# Mutating an antibody Fv against human SH3 domain-binding glutamic acid-rich-like protein 3

The surface this antibody covered on human SH3 domain-binding glutamic acid-rich-like protein 3 included a helix where glutamates sit among hydrophobic side chains, a strand bearing a tyrosine, and a loop of glycine, asparagine, proline and lysine. All structures and binding outcomes described here were computed, and none was measured.

Target sequence: SGLRVYSTSVTGSREIKSQQSEVTRILDGKRIQYQLVDISQDNALRDEMRALAGNPKATPPQIVNGDQYCGDYELFVEAVEQNTLQEFLKLA

Starting antibody: VH: EVQLVQSGAEVKKPGASVKVSCKASGYTFTWYRYHWVRQAPGQGLEWIGGINPKVGHTKYRRKFQGRVTMTADTSTSTVYMELSSLRSEDTAVYYCTRHEKSPDGYALDYWGQGTLVTVSS VL: DVQVTQSPSSLSASVGDRVTITCRSSQSLSGLLGYSKLSWYLHKPGKAPQLLIYGASTRASGVPDRFSGSGSGTDFTLTISSLQPEDFATYYCLQHYLLRFTFGQGTKVEIK

This is the structural model for those sequences.
Amino acid sequence: SGLRVYSTSVTGSREIKSQQSEVTRILDGKRIQYQLVDISQDNALRDEMRALAGNPKATPPQIVNGDQYCGDYELFVEAVEQNTLQEFLKLA
Amino acid sequence: EVQLVQSGAEVKKPGASVKVSCKASGYTFTWYRYHWVRQAPGQGLEWIGGINPKVGHTKYRRKFQGRVTMTADTSTSTVYMELSSLRSEDTAVYYCTRHEKSPDGYALDYWGQGTLVTVSS
Amino acid sequence: DVQVTQSPSSLSASVGDRVTITCRSSQSLSGLLGYSKLSWYLHKPGKAPQLLIYGASTRASGVPDRFSGSGSGTDFTLTISSLQPEDFATYYCLQHYLLRFTFGQGTKVEIK
Repeated sequence: SGLRVYSTSVTGSREIKSQQSEVTRILDGKRIQYQLVDISQDNALRDEMRALAGNPKATPPQIVNGDQYCGDYELFVEAVEQNTLQEFLKLA
Repeated sequence: EVQLVQSGAEVKKPGASVKVSCKASGYTFTWYRYHWVRQAPGQGLEWIGGINPKVGHTKYRRKFQGRVTMTADTSTSTVYMELSSLRSEDTAVYYCTRHEKSPDGYALDYWGQGTLVTVSS
Repeated sequence: DVQVTQSPSSLSASVGDRVTITCRSSQSLSGLLGYSKLSWYLHKPGKAPQLLIYGASTRASGVPDRFSGSGSGTDFTLTISSLQPEDFATYYCLQHYLLRFTFGQGTKVEIK
């Protein structure tokens, strides 16, 4: 119920676009519900993402569940590859 | 001032374990990942594995899987690497290093001074 | 499974020479995170490795401008435009793929 994916609809980075699309595509394909949070809408959202990630340089995508930080793109892909996505997302 | 200070040199017998520490100072410990890299005599640099102290995630190079354990203590800003079932080919200088992820790319930007581990009978 | 080939394995050069070292990966790195996943390091015996270049082409703080990096995709180059006495060392590229790091085998730059 608290699963959020921080993203940006405004970026010059093809890598960020590709990574956030891959995250949402996989979540959609597995029918996992999440809220997409667009940090381009408000600097407070970017600050929130960075505070949750514990990294002042964090960039989308970032995945959180409630107040728990799950990880970034690299950790997400690792969880998919290891078949541990439910644990990574803190859905258990 | 960013510093990574490692524990001192160790002499071990084959079959024993070694635990090397790396204490971070001068910045917020949990903002970074940490990696361990070694160099055996006459060899190049070899990545062993890494740890993300914020989430507790570890990843090890396959050849070390089962023999290495990396841990972190956020209260002391220290990462550890424990290598078990030591062999003579594990004789090397072991380095800890900080992984910076930024918009400009990834870097192992600060390194500990190295810890010599000697495995001999 | 990224494989990294660095060349040459060693070279001899004089102070003032221009030196070029290459790093080739089995897989393109440009498709991740908007940045190249390649960095370059200098390593002298008895000392910790030193970061020179990250993001394929960005010099780290305090690194002299005689060091430059270039390349994208699978092919990357470190250039030292005019060797200085302190530049005789072994150089490594490091390629990051997901959560894995792979060093090239190193290039030893020796004084002629």

Antibody residues are marked HC (heavy chain) or LC (light chain), and unmarked residues belong to the target. Numbering runs sequentially along each chain. Every mutant was compared with its parent, the best design up to that point.

## LC S30H and LC L98I

The first mutant combined LC S30H in CDR-L1 with LC L98I in CDR-L3, and predicted affinity increased. Neither serine nor histidine at LC 30 made lasting contact with the target. Isoleucine at LC 98 rested against V77, as leucine had, while the backbone of neighbouring LC L99 gained a hydrogen bond to E74. The β-branched side chain may have adjusted the loop, but neither mutation was tested alone. Both were carried forward.

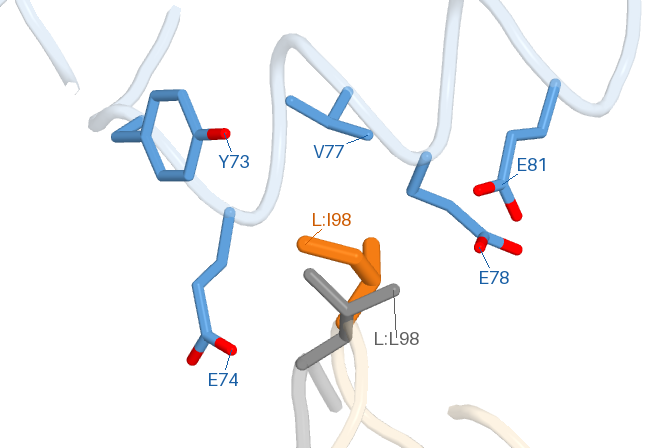
LC L98I near Y73, E74, V77, E78 and E81, with the old side chain in gray, the new one in orange and target residues in blue. In every panel, a dashed line is a polar contact in that particular model; the text counts only contacts that most of the models share.

## HC W31Y and LC I98P

Together, HC W31Y in CDR-H1 and LC I98P in CDR-L3 were predicted to be neutral. Tyrosine lay against N55 and P56 just as tryptophan had, and proline touched E74 as well as V77. The antibody shifted, gaining contacts such as HC V55 with L75 but losing others, including the salt bridge from HC R33 to E74. These exchanges may have cancelled out, and the parent was kept.

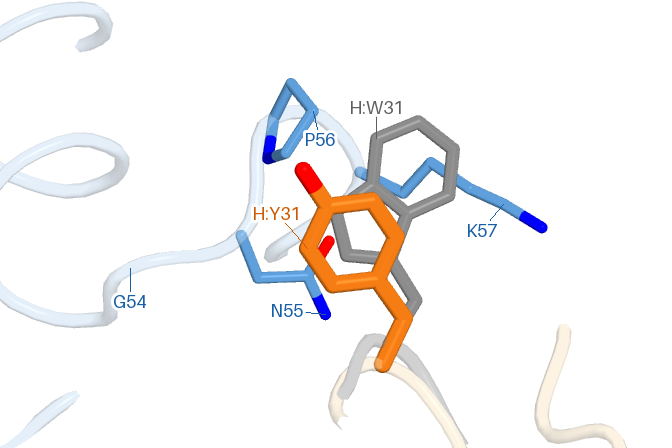
HC W31Y beside target residues G54, N55, P56 and K57.

## HC K59H

In CDR-H2, HC K59H was predicted to be severely damaging. The lysine had lain against E78 and formed a salt bridge with it, whereas the mutant could not be placed reliably on the target. Histidine is shorter and mostly uncharged at neutral pH, which probably made it a poor partner for the glutamate.

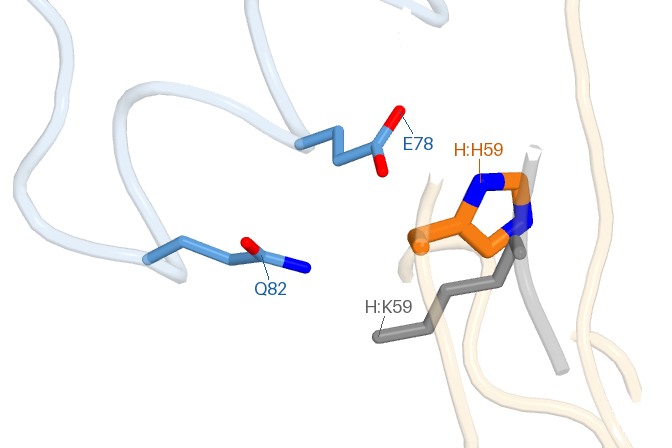
HC K59H with target residues E78 and Q82.

## HC W31Y alone

By itself, HC W31Y made the antibody far less likely to bind, by the model. No dependable binding mode emerged to show what became of the tryptophan's contacts with N55 and P56. Since the same mutation had been tolerated alongside LC I98P, the proline may have compensated for it, perhaps through the shift in position.

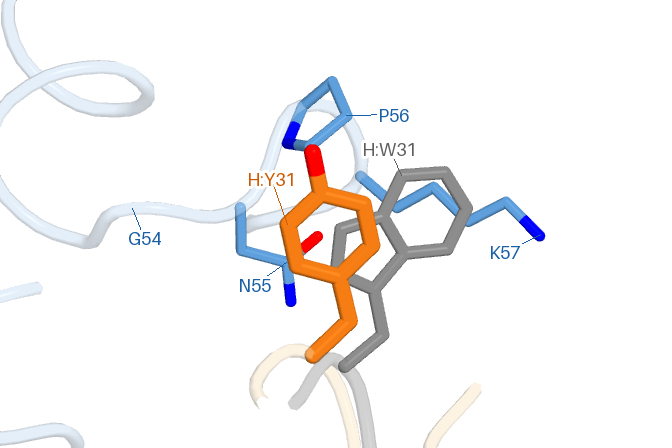
HC W31Y and the target loop from G54 to K57.

## HC K54W

The CDR-H2 mutation HC K54W was predicted to boost binding. Lysine had only grazed L52, A53 and G54. Tryptophan hydrogen-bonded to the backbone of L52 and A53 and settled against A53, G54 and Y69, although HC W31 lost touch with N55.

The end of a helix exposes backbone carbonyls, and an indole can donate a hydrogen bond to them while covering nearby surface with its flat ring. That combination plausibly explains the gain. This mutant became the parent.

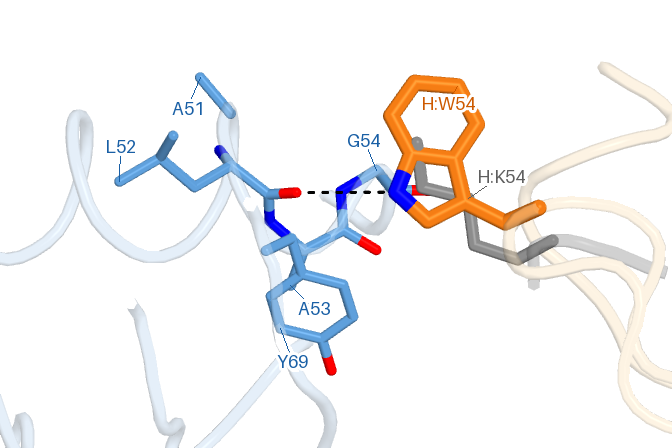
HC K54W among target residues A51, L52, A53, G54 and Y69.

## HC W31Y in the presence of HC W54

On the new parent, HC W31Y was predicted to be strongly deleterious. Tyrosine touched G54, N55 and P56, where tryptophan had touched only P56, and contacts appeared elsewhere with T59, E15 and S18. However, HC R33 lost its salt bridges to D72 and E74, and HC Y106 no longer lay against E74. New contacts at the rim apparently could not repay losses at the acidic centre.

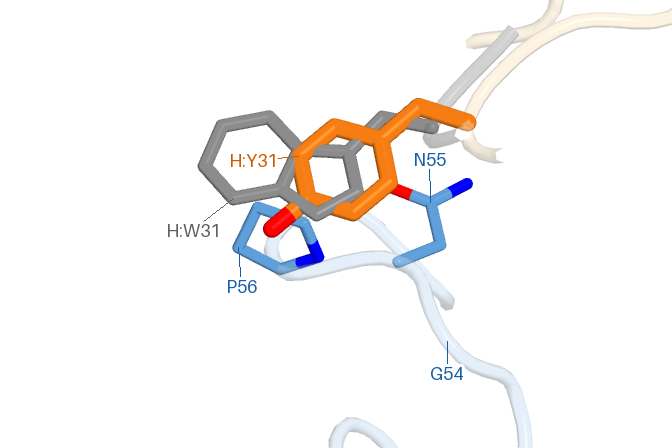
HC W31Y next to target residues G54, N55 and P56.

## HC R33H

Predicted affinity decreased sharply with HC R33H in CDR-H1. Arginine had formed salt bridges with D72 and E74, and the mutant yielded no trustworthy complex. A long side chain with a broad, positively charged tip can span neighbouring carboxylates, and histidine probably lacked both the reach and the charge.

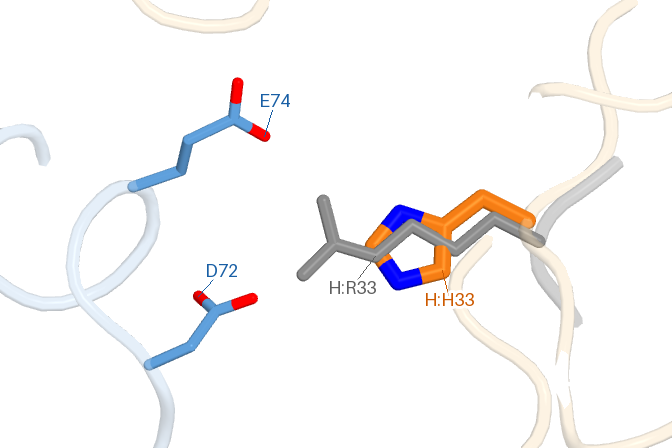
HC R33H with target residues D72 and E74.

## LC L33R

LC L33R, in CDR-L1, was predicted to be advantageous. Leucine had leaned on S18. Arginine instead engaged the acidic helix, lying against V77 and forming a salt bridge with E81, while its backbone hydrogen-bonded to Y73. LC L99 also gained contact with L75.

Arginine seems suited to this mixed surface because its aliphatic stem can cover a hydrophobic residue while its tip reaches a glutamate. The mutation joined the parent.

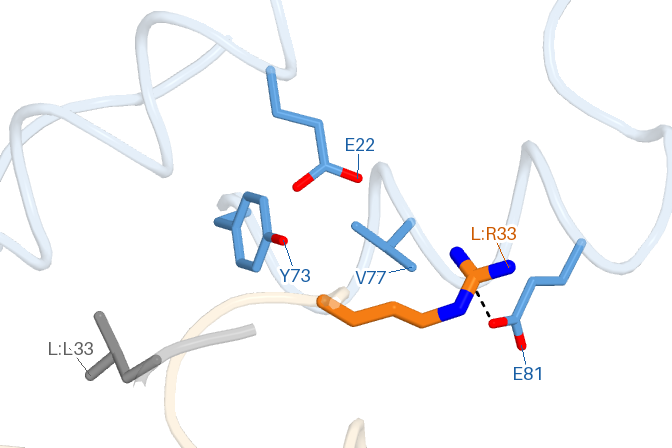
LC L33R, with the old antibody superimposed on the new pose, near target residues E22, Y73, V77 and E81.

## LC L99R

An arginine in CDR-L3, LC L99R, was predicted to diminish binding greatly. Leucine had nestled among E74, L75 and E78, with its backbone hydrogen-bonded to E74. The model found no convincing placement for the mutant. Despite the surrounding acids, this spot may need a compact hydrophobic group to fit against L75 and the glutamates' carbon stems.

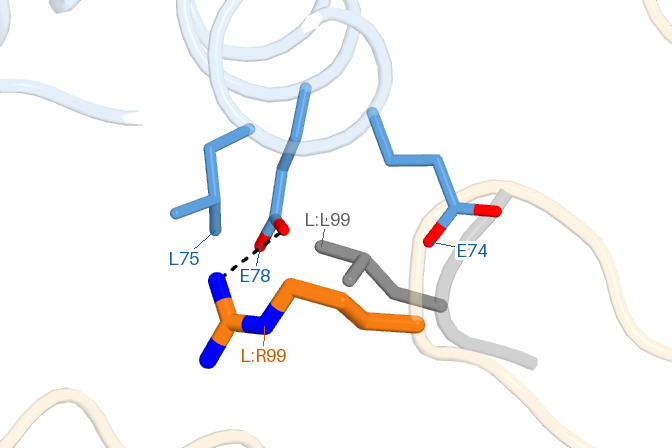
LC L99R among target residues E74, L75 and E78.

## HC V55L

With HC V55L in CDR-H2, the antibody was much less likely to bind, by the model. Valine had rested on Y69, but the leucine mutant's position was too uncertain to interpret. The longer side chain may have crowded a tight space, though no contacts were available to confirm this.

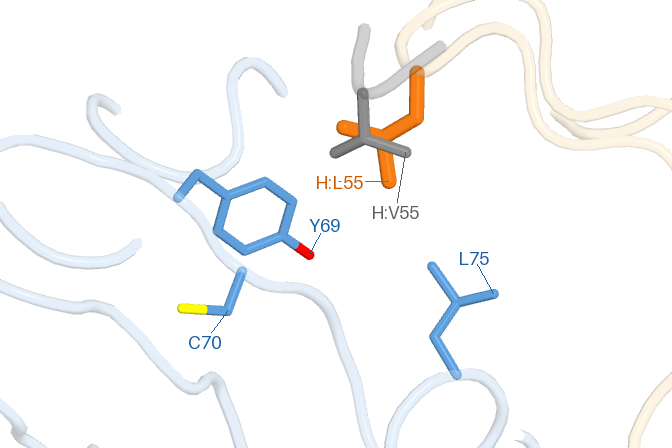
HC V55L near target residues Y69, C70 and L75.

## HC T30L

HC T30L, in CDR-H1, was predicted to be highly damaging. Threonine had merely brushed G54, yet the mutant had no well-defined binding mode. The contacts did not explain so large an effect.

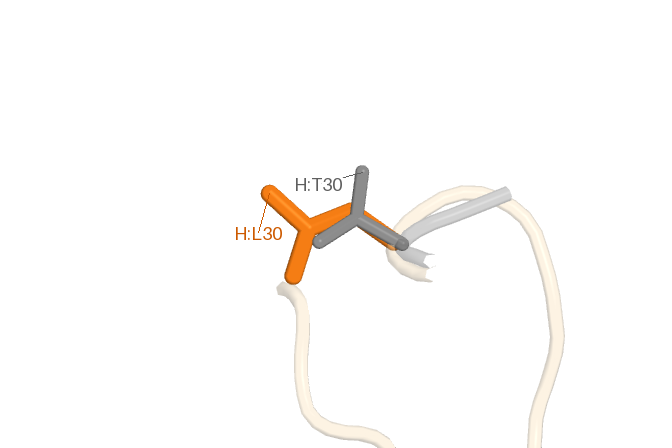
HC T30L, with the old antibody superimposed on the new pose and no target residue close enough to draw.

## LC L99T

Predicted affinity decreased when CDR-L3 carried LC L99T. Threonine hydrogen-bonded to E78 but gave up leucine's snug fit against E74, L75 and E78, along with the backbone bond to E74. HC R33 and LC H96 also lost their links to E74, while HC W31 and LC L32 gained contacts elsewhere. With both polar replacements faring worse than leucine, hydrophobic fit looked important here.

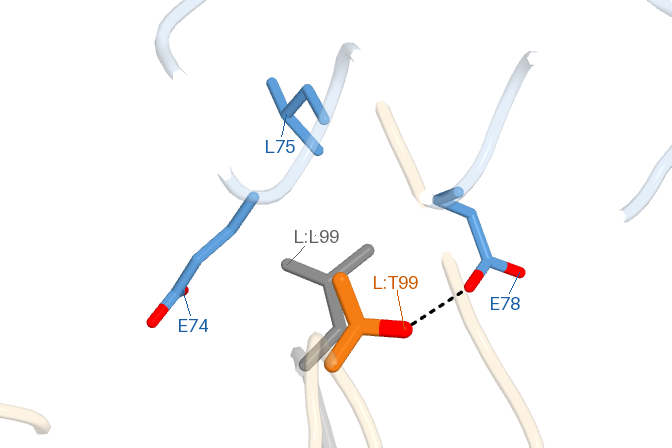
LC L99T with target residues E74, L75 and E78.

## LC Y35K

The CDR-L1 mutation LC Y35K was predicted to be tolerated, with no clear change either way. Lysine lay against E15 as tyrosine had, without forming a salt bridge. CDR-H3 picked up contacts with N55, T59 and E15, but these brought no evident benefit. The aromatic ring seemed dispensable, although the parent stayed as it was.

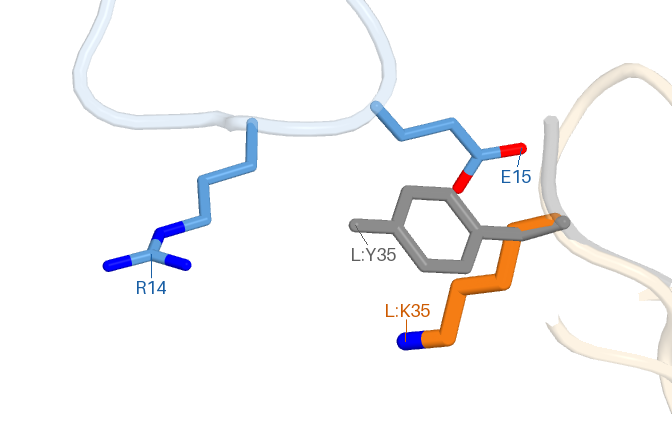
LC Y35K beside target residues R14 and E15.

## HC E100Q

Removing a charge from CDR-H3 with HC E100Q was predicted to be very deleterious. Glutamate had formed a salt bridge with K57, whereas glutamine held no stable contact. HC Y32 gained a hydrogen bond to K57 and HC W31 engaged the same loop more closely, but HC W54 and LC H96 lost their hydrogen bonds to L52 and E74, respectively. Because glutamine is about the size of glutamate, the missing charge was the likely cause.

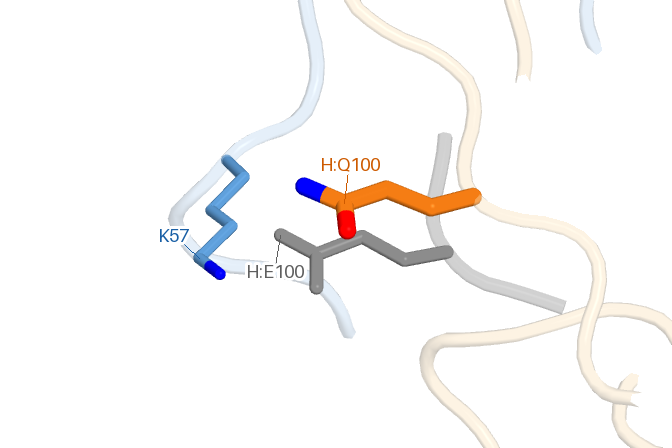
HC E100Q and target residue K57.

## HC K59H in the presence of HC W54 and LC R33

Repeated on the current parent, HC K59H was predicted to diminish binding. Histidine stayed against E78, with a hydrogen bond replacing lysine's salt bridge. HC K101 gained a salt bridge to E74, but HC E100 lost its own to K57, and LC H96 and LC L99 lost their hydrogen bonds to E74. The penalty was milder than before, yet both results pointed to a preference for positive charge here.

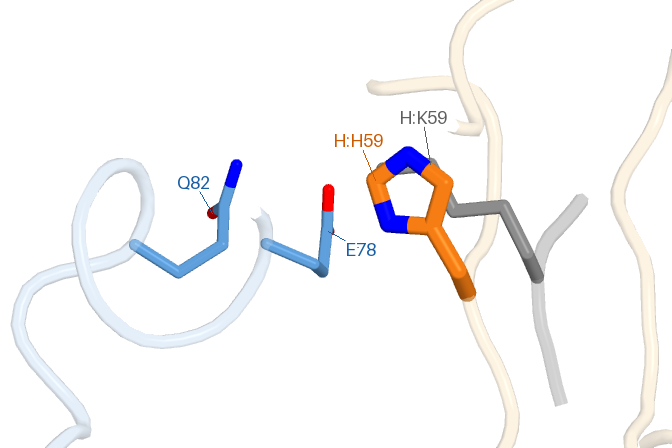
HC K59H near target residues E78 and Q82.

## HC W54K

Restoring the original CDR-H2 lysine through HC W54K caused a large decrease in predicted affinity. Lysine kept contact with Y69 but lost the hydrogen bond to the L52 backbone and the coverage of L52, A53 and G54. Light-chain contacts rearranged too, with LC R33 leaving V77 and LC L99 leaving L75. The reversal supported the idea that the indole anchored this side of the interface.

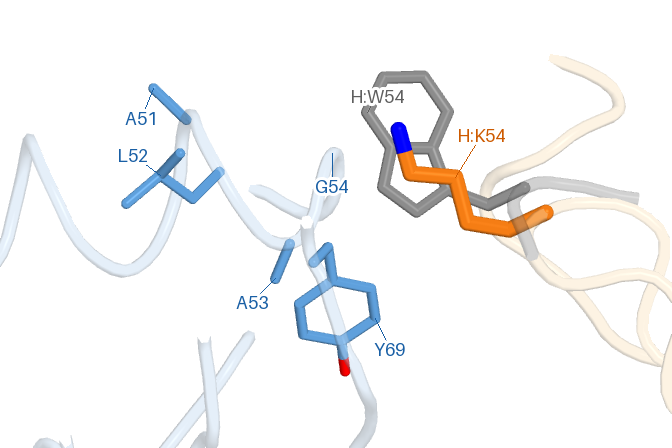
HC W54K with target residues A51, L52, A53, G54 and Y69.

## The resulting antibody and what the target favored

The best design carried HC K54W, LC S30H, LC L33R and LC L98I. By the model, it was far more likely to bind than the starting antibody, and its interface was predicted with confidence.

Final antibody: VH: EVQLVQSGAEVKKPGASVKVSCKASGYTFTWYRYHWVRQAPGQGLEWIGGINPWVGHTKYRRKFQGRVTMTADTSTSTVYMELSSLRSEDTAVYYCTRHEKSPDGYALDYWGQGTLVTVSS VL: DVQVTQSPSSLSASVGDRVTITCRSSQSLHGLRGYSKLSWYLHKPGKAPQLLIYGASTRASGVPDRFSGSGSGTDFTLTISSLQPEDFATYYCLQHYILRFTFGQGTKVEIK

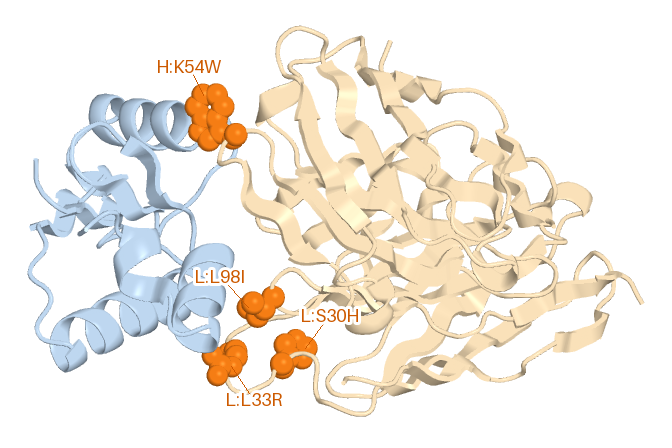
The whole final complex, with the target in pale blue, the antibody in pale orange and side chains that differ from the start as orange spheres.

The predictions favored long, positively charged side chains along the acidic helix: arginine at HC 33 for E74, lysine at HC 59 for E78 and arginine at LC 33 for E81. LC H96 and LC R100 also engaged E74 and E78, respectively, though neither was varied. Opposite K57, the preference was for a negative charge at HC 100.

Between the charges, the model favored aliphatic side chains, with LC I98 on V77 and LC L99 against L75, their backbones hydrogen-bonded to E74. On the other side, it preferred tryptophan at HC 54 for the helix end and Y69, tryptophan at HC 31 for P56, and a small valine at HC 55.

The predictions argued against neutralizing the salt-bridge partners at HC 33, 59 and 100, placing a polar or charged residue at LC 99, using leucine at HC 30 or HC 55, and introducing tyrosine alone at HC 31. Even on this acidic surface, added positive charge was predicted to help only where it formed a salt bridge and preserved the hydrophobic fit around it.